# Nanobody variants against an ANR family transcriptional regulator

The target is an ANR family transcriptional regulator, or possibly one domain of it. Its site is a helical surface that mixes hydrophobic and charged side chains.

Target sequence: MAFENHDSPLYFRVAREAAQIEREGDYRRAAKVWVKACRLSRNTKNQAWSENRSDFCIAQIAREKFKEGVSHALTT

Starting nanobody: EVQLVESGGGVVQPGRSLRLSCAASGFLFSLFNMHWVRQAPGKGLEWIGNIRVDGSTNYNPSLKSLVTISRDDSTNTLYLQMNSLRAEDTAIYYCARSFDLDPPPDMSKFTSWGKGTLVTVSS

The two are predicted to dock like this:
Amino acid sequence: MAFENHDSPLYFRVAREAAQIEREGDYRRAAKVWVKACRLSRNTKNQAWSENRSDFCIAQIAREKFKEGVSHALTT
Amino acid sequence: EVQLVESGGGVVQPGRSLRLSCAASGFLFSLFNMHWVRQAPGKGLEWIGNIRVDGSTNYNPSLKSLVTISRDDSTNTLYLQMNSLRAEDTAIYYCARSFDLDPPPDMSKFTSWGKGTLVTVSS
Repeated sequence: MAFENHDSPLYFRVAREAAQIEREGDYRRAAKVWVKACRLSRNTKNQAWSENRSDFCIAQIAREKFKEGVSHALTT
Repeated sequence: EVQLVESGGGVVQPGRSLRLSCAASGFLFSLFNMHWVRQAPGKGLEWIGNIRVDGSTNYNPSLKSLVTISRDDSTNTLYLQMNSLRAEDTAIYYCARSFDLDPPPDMSKFTSWGKGTLVTVSS
């Protein structure tokens, strides 16, 4: 019988909350909730996933600011 | 992207003090635990200590009286204060981040590292 570290229902609830906030485009808040999810996880793959999503959300904020700057320069 | 950039290294006389900085960007600095690590010429990595998100610190027992780690979450900056420097403190000093703190520290779990800053203690 193989054992694996399973995350609690609390991890999955917080991860779903983070994913929903991310889908709404609130990337700074989503990044915070993803870090919270990461800390609740006992599974190394879920820890890495949640950390990567947090970093992605922060990068997405910077990417959107760049696109706004380029759009203004090109359209005005 | 996640970046950690150390600064403040250089040549310093024995007995003097030096403060190193680590500038963080691309992640939520205030939500991560941060570490200082050094590597002397020809030697392996030596963990210096960490600072948790709540500001509490843990130090390598052999260095505890010589170093102080602090953080400024408003500027996303990690600091290492070193006092009474000796020739054996010559090393490249790195900062690193982690989300978890298992004792003893497992540096393979540090998820991002800076490029390091060289400190040379020489008369």

None of these nanobodies has been made or assayed; all structures and binding effects are computed. Numbering runs sequentially along each chain rather than by an antibody scheme, and residues are the nanobody's unless marked as the target's.

At the start, CDR1 residues L28, L31 and F32 cover target A31, K32, V35, E51 and I58. V53 in CDR2 meets target R39, while CDR3 residues R97, F99 and T111 gather around target E51. Each variant is built on and compared with the baseline, the best design so far.

## The CDR1 and CDR3 contacts

Do G26I, F99P and T111F together impair binding?

Result: Yes, predicted binding is impaired. The variant has no reliable pose. Proline removes the ring lying against target C38, Q47 and E51, and phenylalanine cannot keep T111's hydrogen bond to target E51, but no one mutation can be blamed.

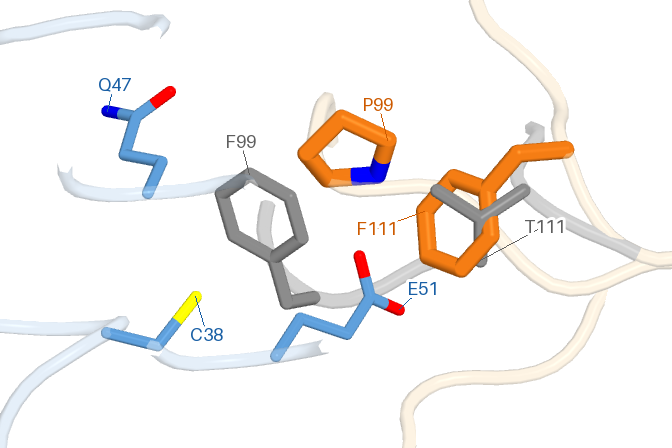
F99P and T111F overlaid on the baseline pose near target C38, Q47 and E51, with old side chains gray, new ones orange and target residues blue. These views use one predicted model apiece and draw its polar contacts as dashes; the text follows the consensus of the predictions, so the two can differ.

Is binding better after F99R, or not?

Result: Not better; it is predicted to be worse. No convincing complex emerges. A flexible, charged arginine seems a poor substitute for phenylalanine's hydrophobic packing, even with acidic target E51 nearby.

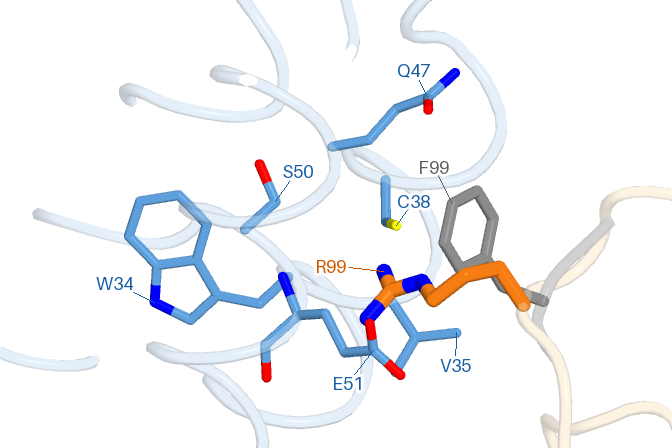
F99R overlaid on the baseline pose near target C38, Q47 and E51.

Would a variant with G26A, F27I and L28E outcompete the baseline?

Result: No, it would be expected to lose. Its placement is uncertain. G26 and F27 only graze target D55 and I58, whereas L28 nestles against target A31, K32 and I58, so putting a charge there is a plausible cause.

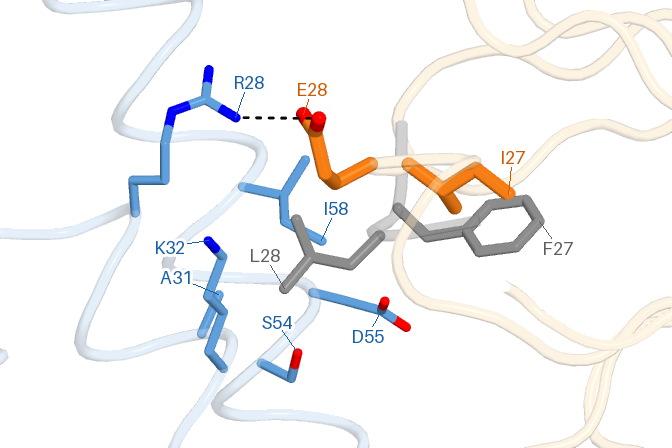
L28E and F27I near target A31, K32, D55 and I58.

How does the L28W variant compare with the baseline in affinity?

Result: Its predicted affinity falls short. It finds no dependable pose, which suggests that tryptophan is too bulky for the space leucine fills among target A31, K32 and I58.

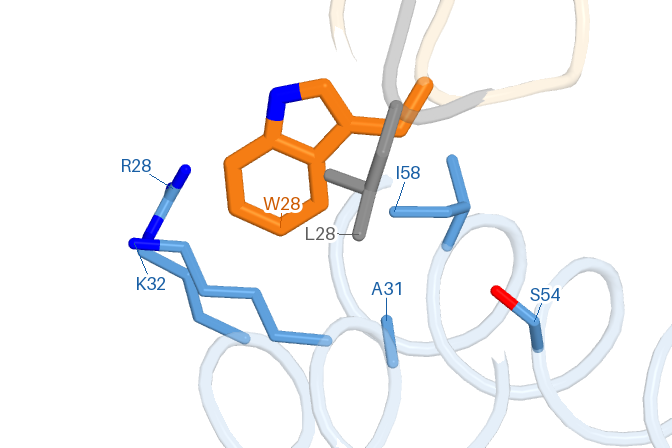
L28W near target A31, K32 and I58.

Are F27R, L28W and L31Q together likely to strengthen binding?

Result: No, they are predicted to weaken it. The new contacts cannot be assigned. Glutamine puts a polar group where L31 rests on target K32 and V35, though L28W is already unfavorable alone.

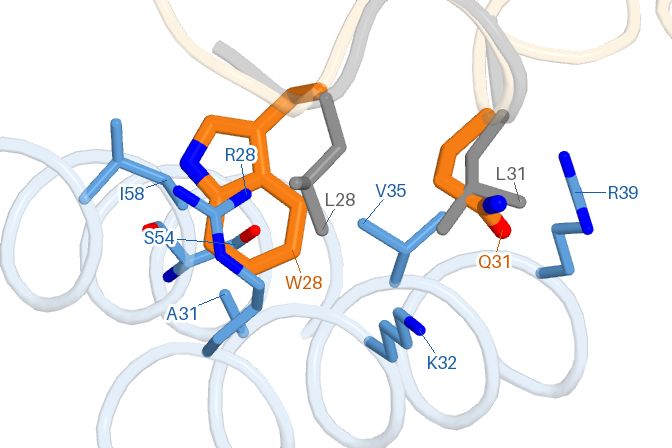
L28W and L31Q overlaid on the baseline pose near target K32, V35 and I58.

Is binding increased, decreased or unchanged by F32M, V53T and F99Y?

Result: About unchanged, as modelled, so the baseline stays. M32 only brushes target V35 and E51, where F32 packs, and T53 has little contact with target R39. Y99 still lies against target C38 and E51, which may help preserve the interface.

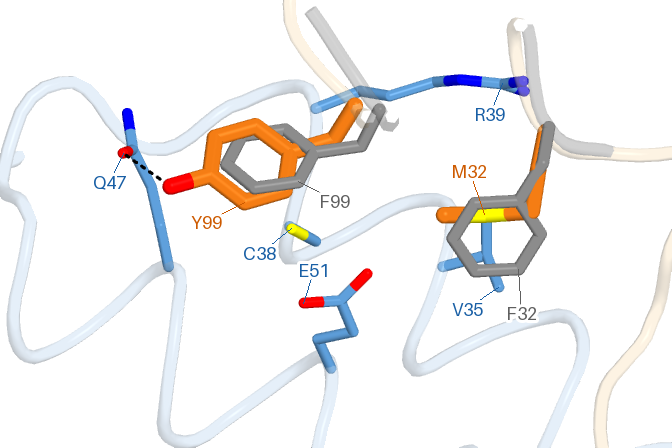
F99Y and F32M near target V35, C38 and E51.

Does F99E impair binding?

Result: Yes, computed binding is impaired. No clear pose results. Glutamate replaces a hydrophobic ring with a negative charge beside target E51, probably adding repulsion to the loss of packing.

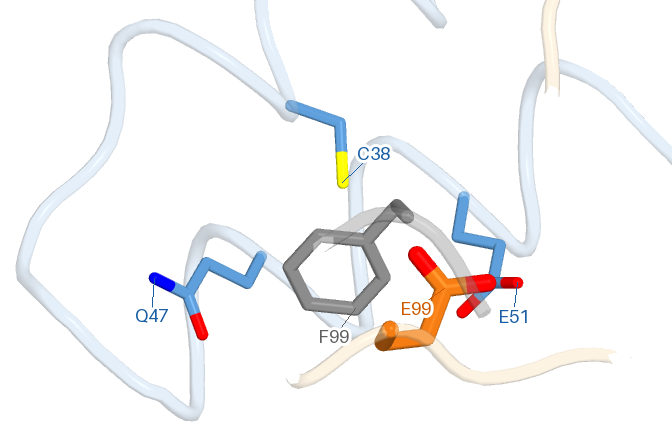
F99E overlaid on the baseline pose near target C38, Q47 and E51.

Is binding better after F99Y, or not?

Result: Not better; predicted binding is about the same, and F99 stays. Tyrosine keeps the ring's contacts with target C38, Q47 and E51 and adds a hydrogen bond to that glutamine. The bond may merely replace one made with water.

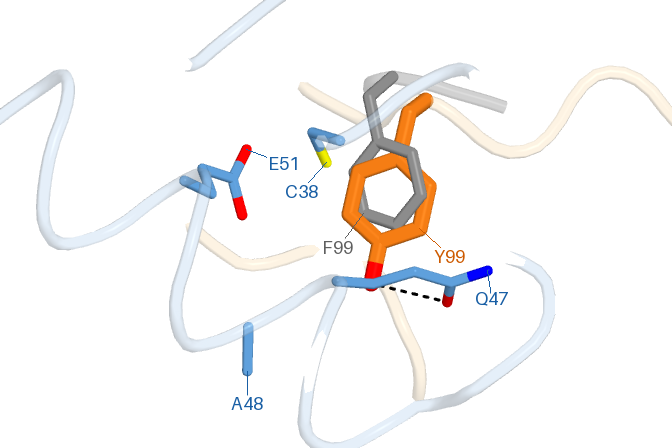
F99Y near target C38, Q47 and E51.

Would the L28Y variant outcompete the baseline?

Result: No, the prediction is that it would lose. Leucine's fit against target A31, K32 and I58 gives way to an uncertain pose. Like tryptophan, tyrosine may be too large here.

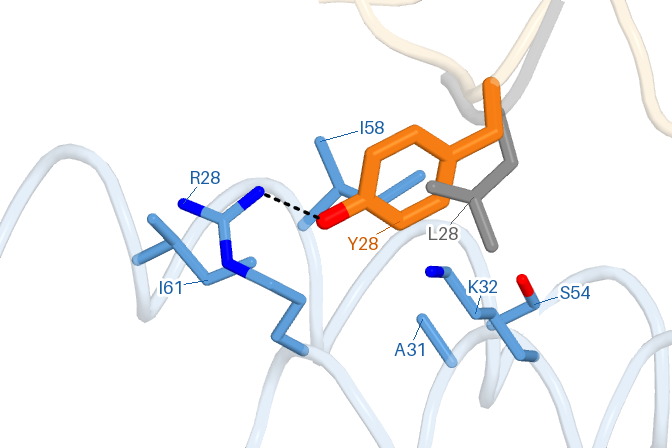
L28Y near target A31, K32 and I58.

How does a variant with L28D, F32L and F99Y compare with the baseline?

Result: It falls short in modelled affinity. Its position on the target is unresolved. F99Y alone is neutral, so suspicion falls on the charge at position 28, the loss of F32's ring against target V35 and E51, or both.

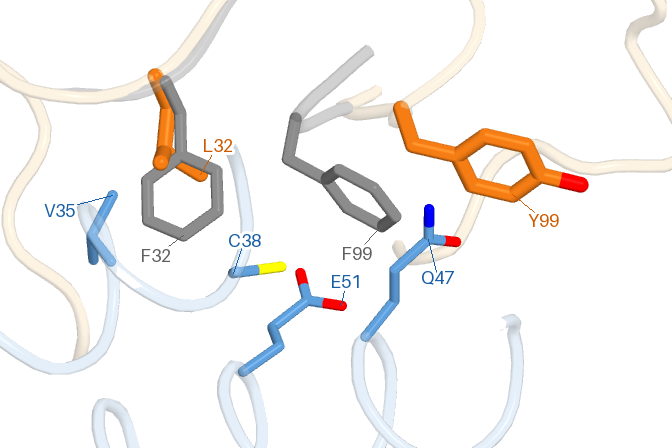
F99Y and F32L overlaid on the baseline pose near target V35, C38 and E51.

Is L28F likely to strengthen binding?

Result: No, it is expected to weaken it. There is no trustworthy pose. Since phenylalanine is also hydrophobic, the patch at target A31, K32 and I58 appears to select for leucine's size and branched shape.

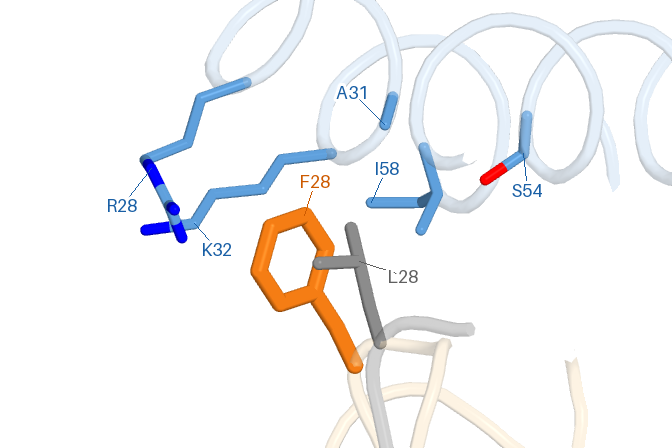
L28F near target A31, K32 and I58.

Is binding increased, decreased or unchanged by L28W, L31N and F99Y?

Result: Decreased, by prediction. The variant cannot be placed reliably. L28W could account for this, so the cost of a polar asparagine where L31 meets target K32 and V35 remains unknown.

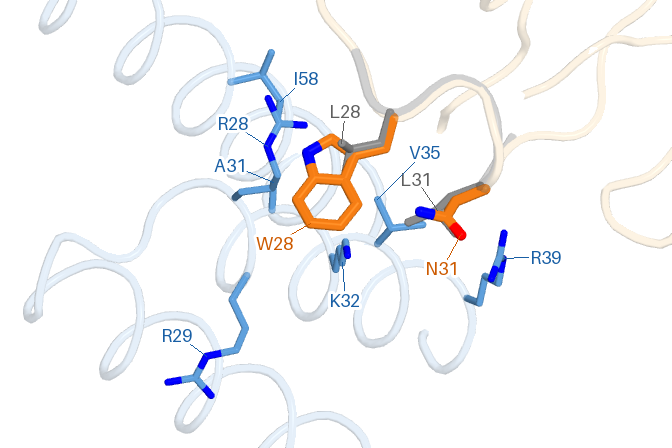
L28W and L31N overlaid on the baseline pose near target K32, V35 and I58.

## CDR2 and the loops around target R39

Does V53D impair binding?

Result: No, it greatly improves predicted binding, and this variant becomes the baseline. Valine simply rests against target R39, whereas aspartate forms a salt bridge with it. The same arginine also gains a hydrogen bond to the F99 backbone and packing from L101, suggesting that the charge pair holds it where CDR3 can engage it.

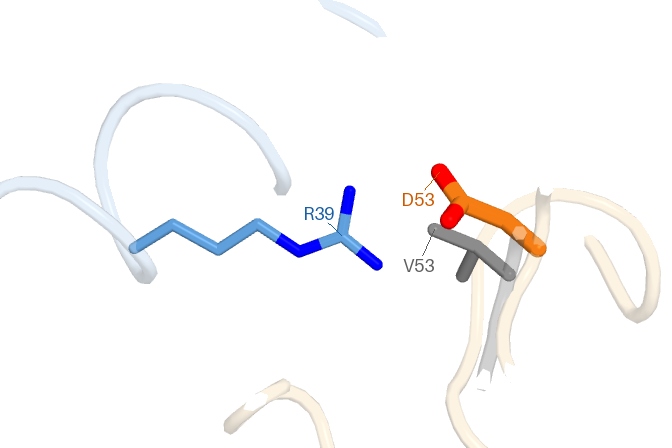
V53D beside target R39.

Is binding better after R52L, D53T and F99Y, or not?

Result: Not better; it is predicted to be far worse. No credible pose remains. R52 has no steady target contact and F99Y is neutral in the starting design, so losing D53's salt bridge to target R39 is the likeliest cause.

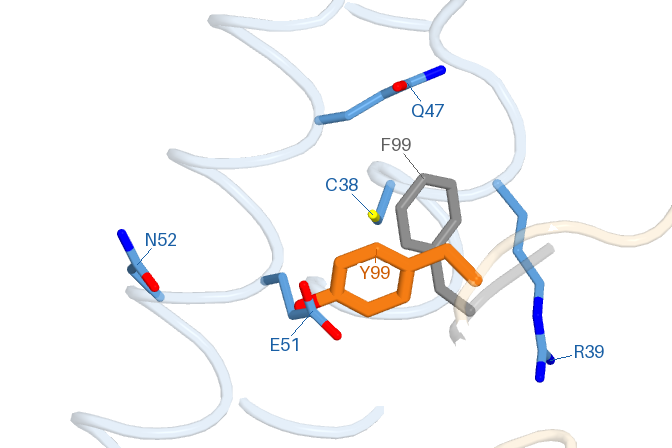
F99Y overlaid on the baseline pose near target C38, R39 and Q47.

Would the F99L variant outcompete the baseline?

Result: Yes, it is predicted to, and L99 is carried forward with D53. Leucine keeps contact with target C38 and R39 and trades target Q47 for V35 and E51. Its fit may outweigh the losses: the backbone hydrogen bond and L101's packing at target R39, and F32's contact with target V35.

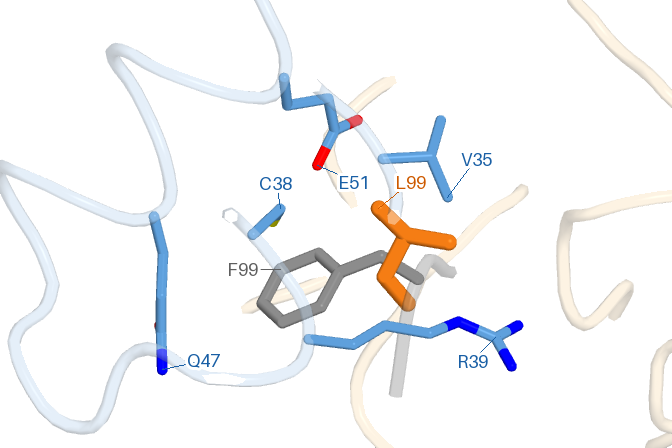
F99L near target V35, C38, R39 and E51.

## The three loops across the helical face

How does a variant with L28W, D53T and L99Y compare with the baseline?

Result: Its computed affinity falls far short. It has no well-defined pose. Crowding at position 28 and loss of the charge pair with target R39 probably both contribute, and replacing L99 may add to the cost.

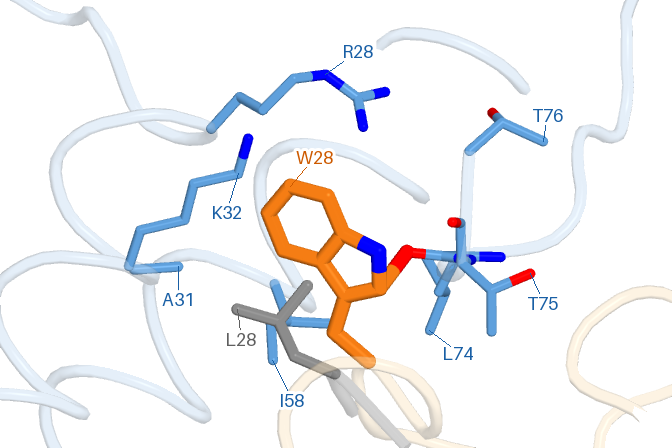
L28W near target A31, K32 and I58.

Are F27M, F32M and L99F together likely to strengthen binding?

Result: Yes, predicted binding is stronger, and all three enter the baseline. M27, like F27, only skims target D55 and I58, while position 32 shifts from target E51 to V35. The restored F99 lies against target V35, C38, E51 and S54, and its backbone hydrogen bond to target R39 returns, as does L101's packing there. R97 and T111 lose their polar bonds to target E51. Flexible M32 may let the ring settle better, but the mutations' effects cannot be separated.

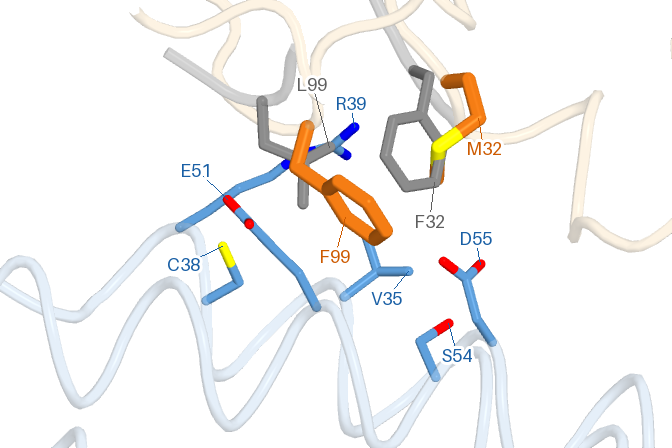
L99F and F32M near target V35, C38, R39, E51 and S54.

Is binding increased, decreased or unchanged by D53F?

Result: Decreased, as computed, so D53 stays. Phenylalanine still leans on target R39 but cannot form a salt bridge, which suggests that charge matters more here than contact alone.

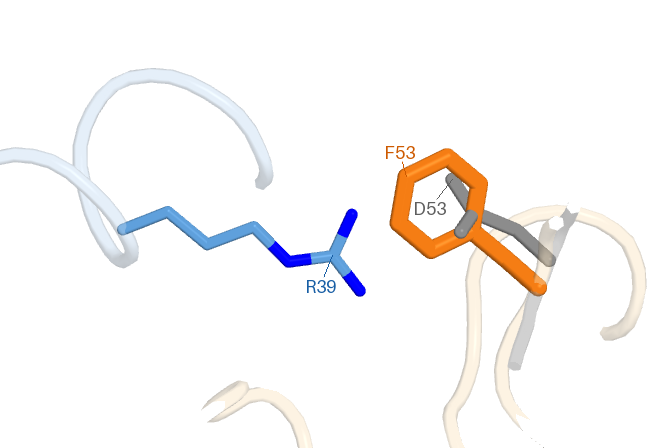
D53F beside target R39.

## The whole interface

The best design overall differs from the start by F27M, F32M and V53D. It is predicted to bind far better, and its interface is modelled with confidence.

Final nanobody: EVQLVESGGGVVQPGRSLRLSCAASGMLFSLMNMHWVRQAPGKGLEWIGNIRDDGSTNYNPSLKSLVTISRDDSTNTLYLQMNSLRAEDTAIYYCARSFDLDPPPDMSKFTSWGKGTLVTVSS

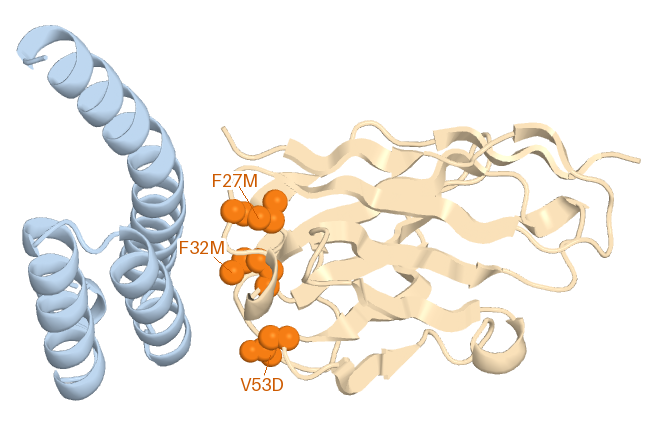
The final complex, with the target pale blue, the nanobody pale orange and side chains that differ from the start as orange spheres.

What does this target want from a binder?

The predictions most clearly favor aspartate at position 53, paired with target R39. Backbone hydrogen bonds from L31 and F99 and packing from L101 surround the same arginine. They also favor leucine at position 28 against target A31, K32 and I58, and an uncharged, hydrophobic side chain at position 99 against target C38. Leucine does better there alongside F27 and F32, while the best design combines phenylalanine with M27 and M32. L31 and M32 cover target V35, and R97 and framework V2 engage target D55, although those last two are never varied.

The predictions argue against aromatic rings at position 28, either charge at position 99, and giving up the negative charge at position 53. Acidic residues at 28, polar ones at 31 and proline at 99 are also suspect, though they appear only alongside other mutations.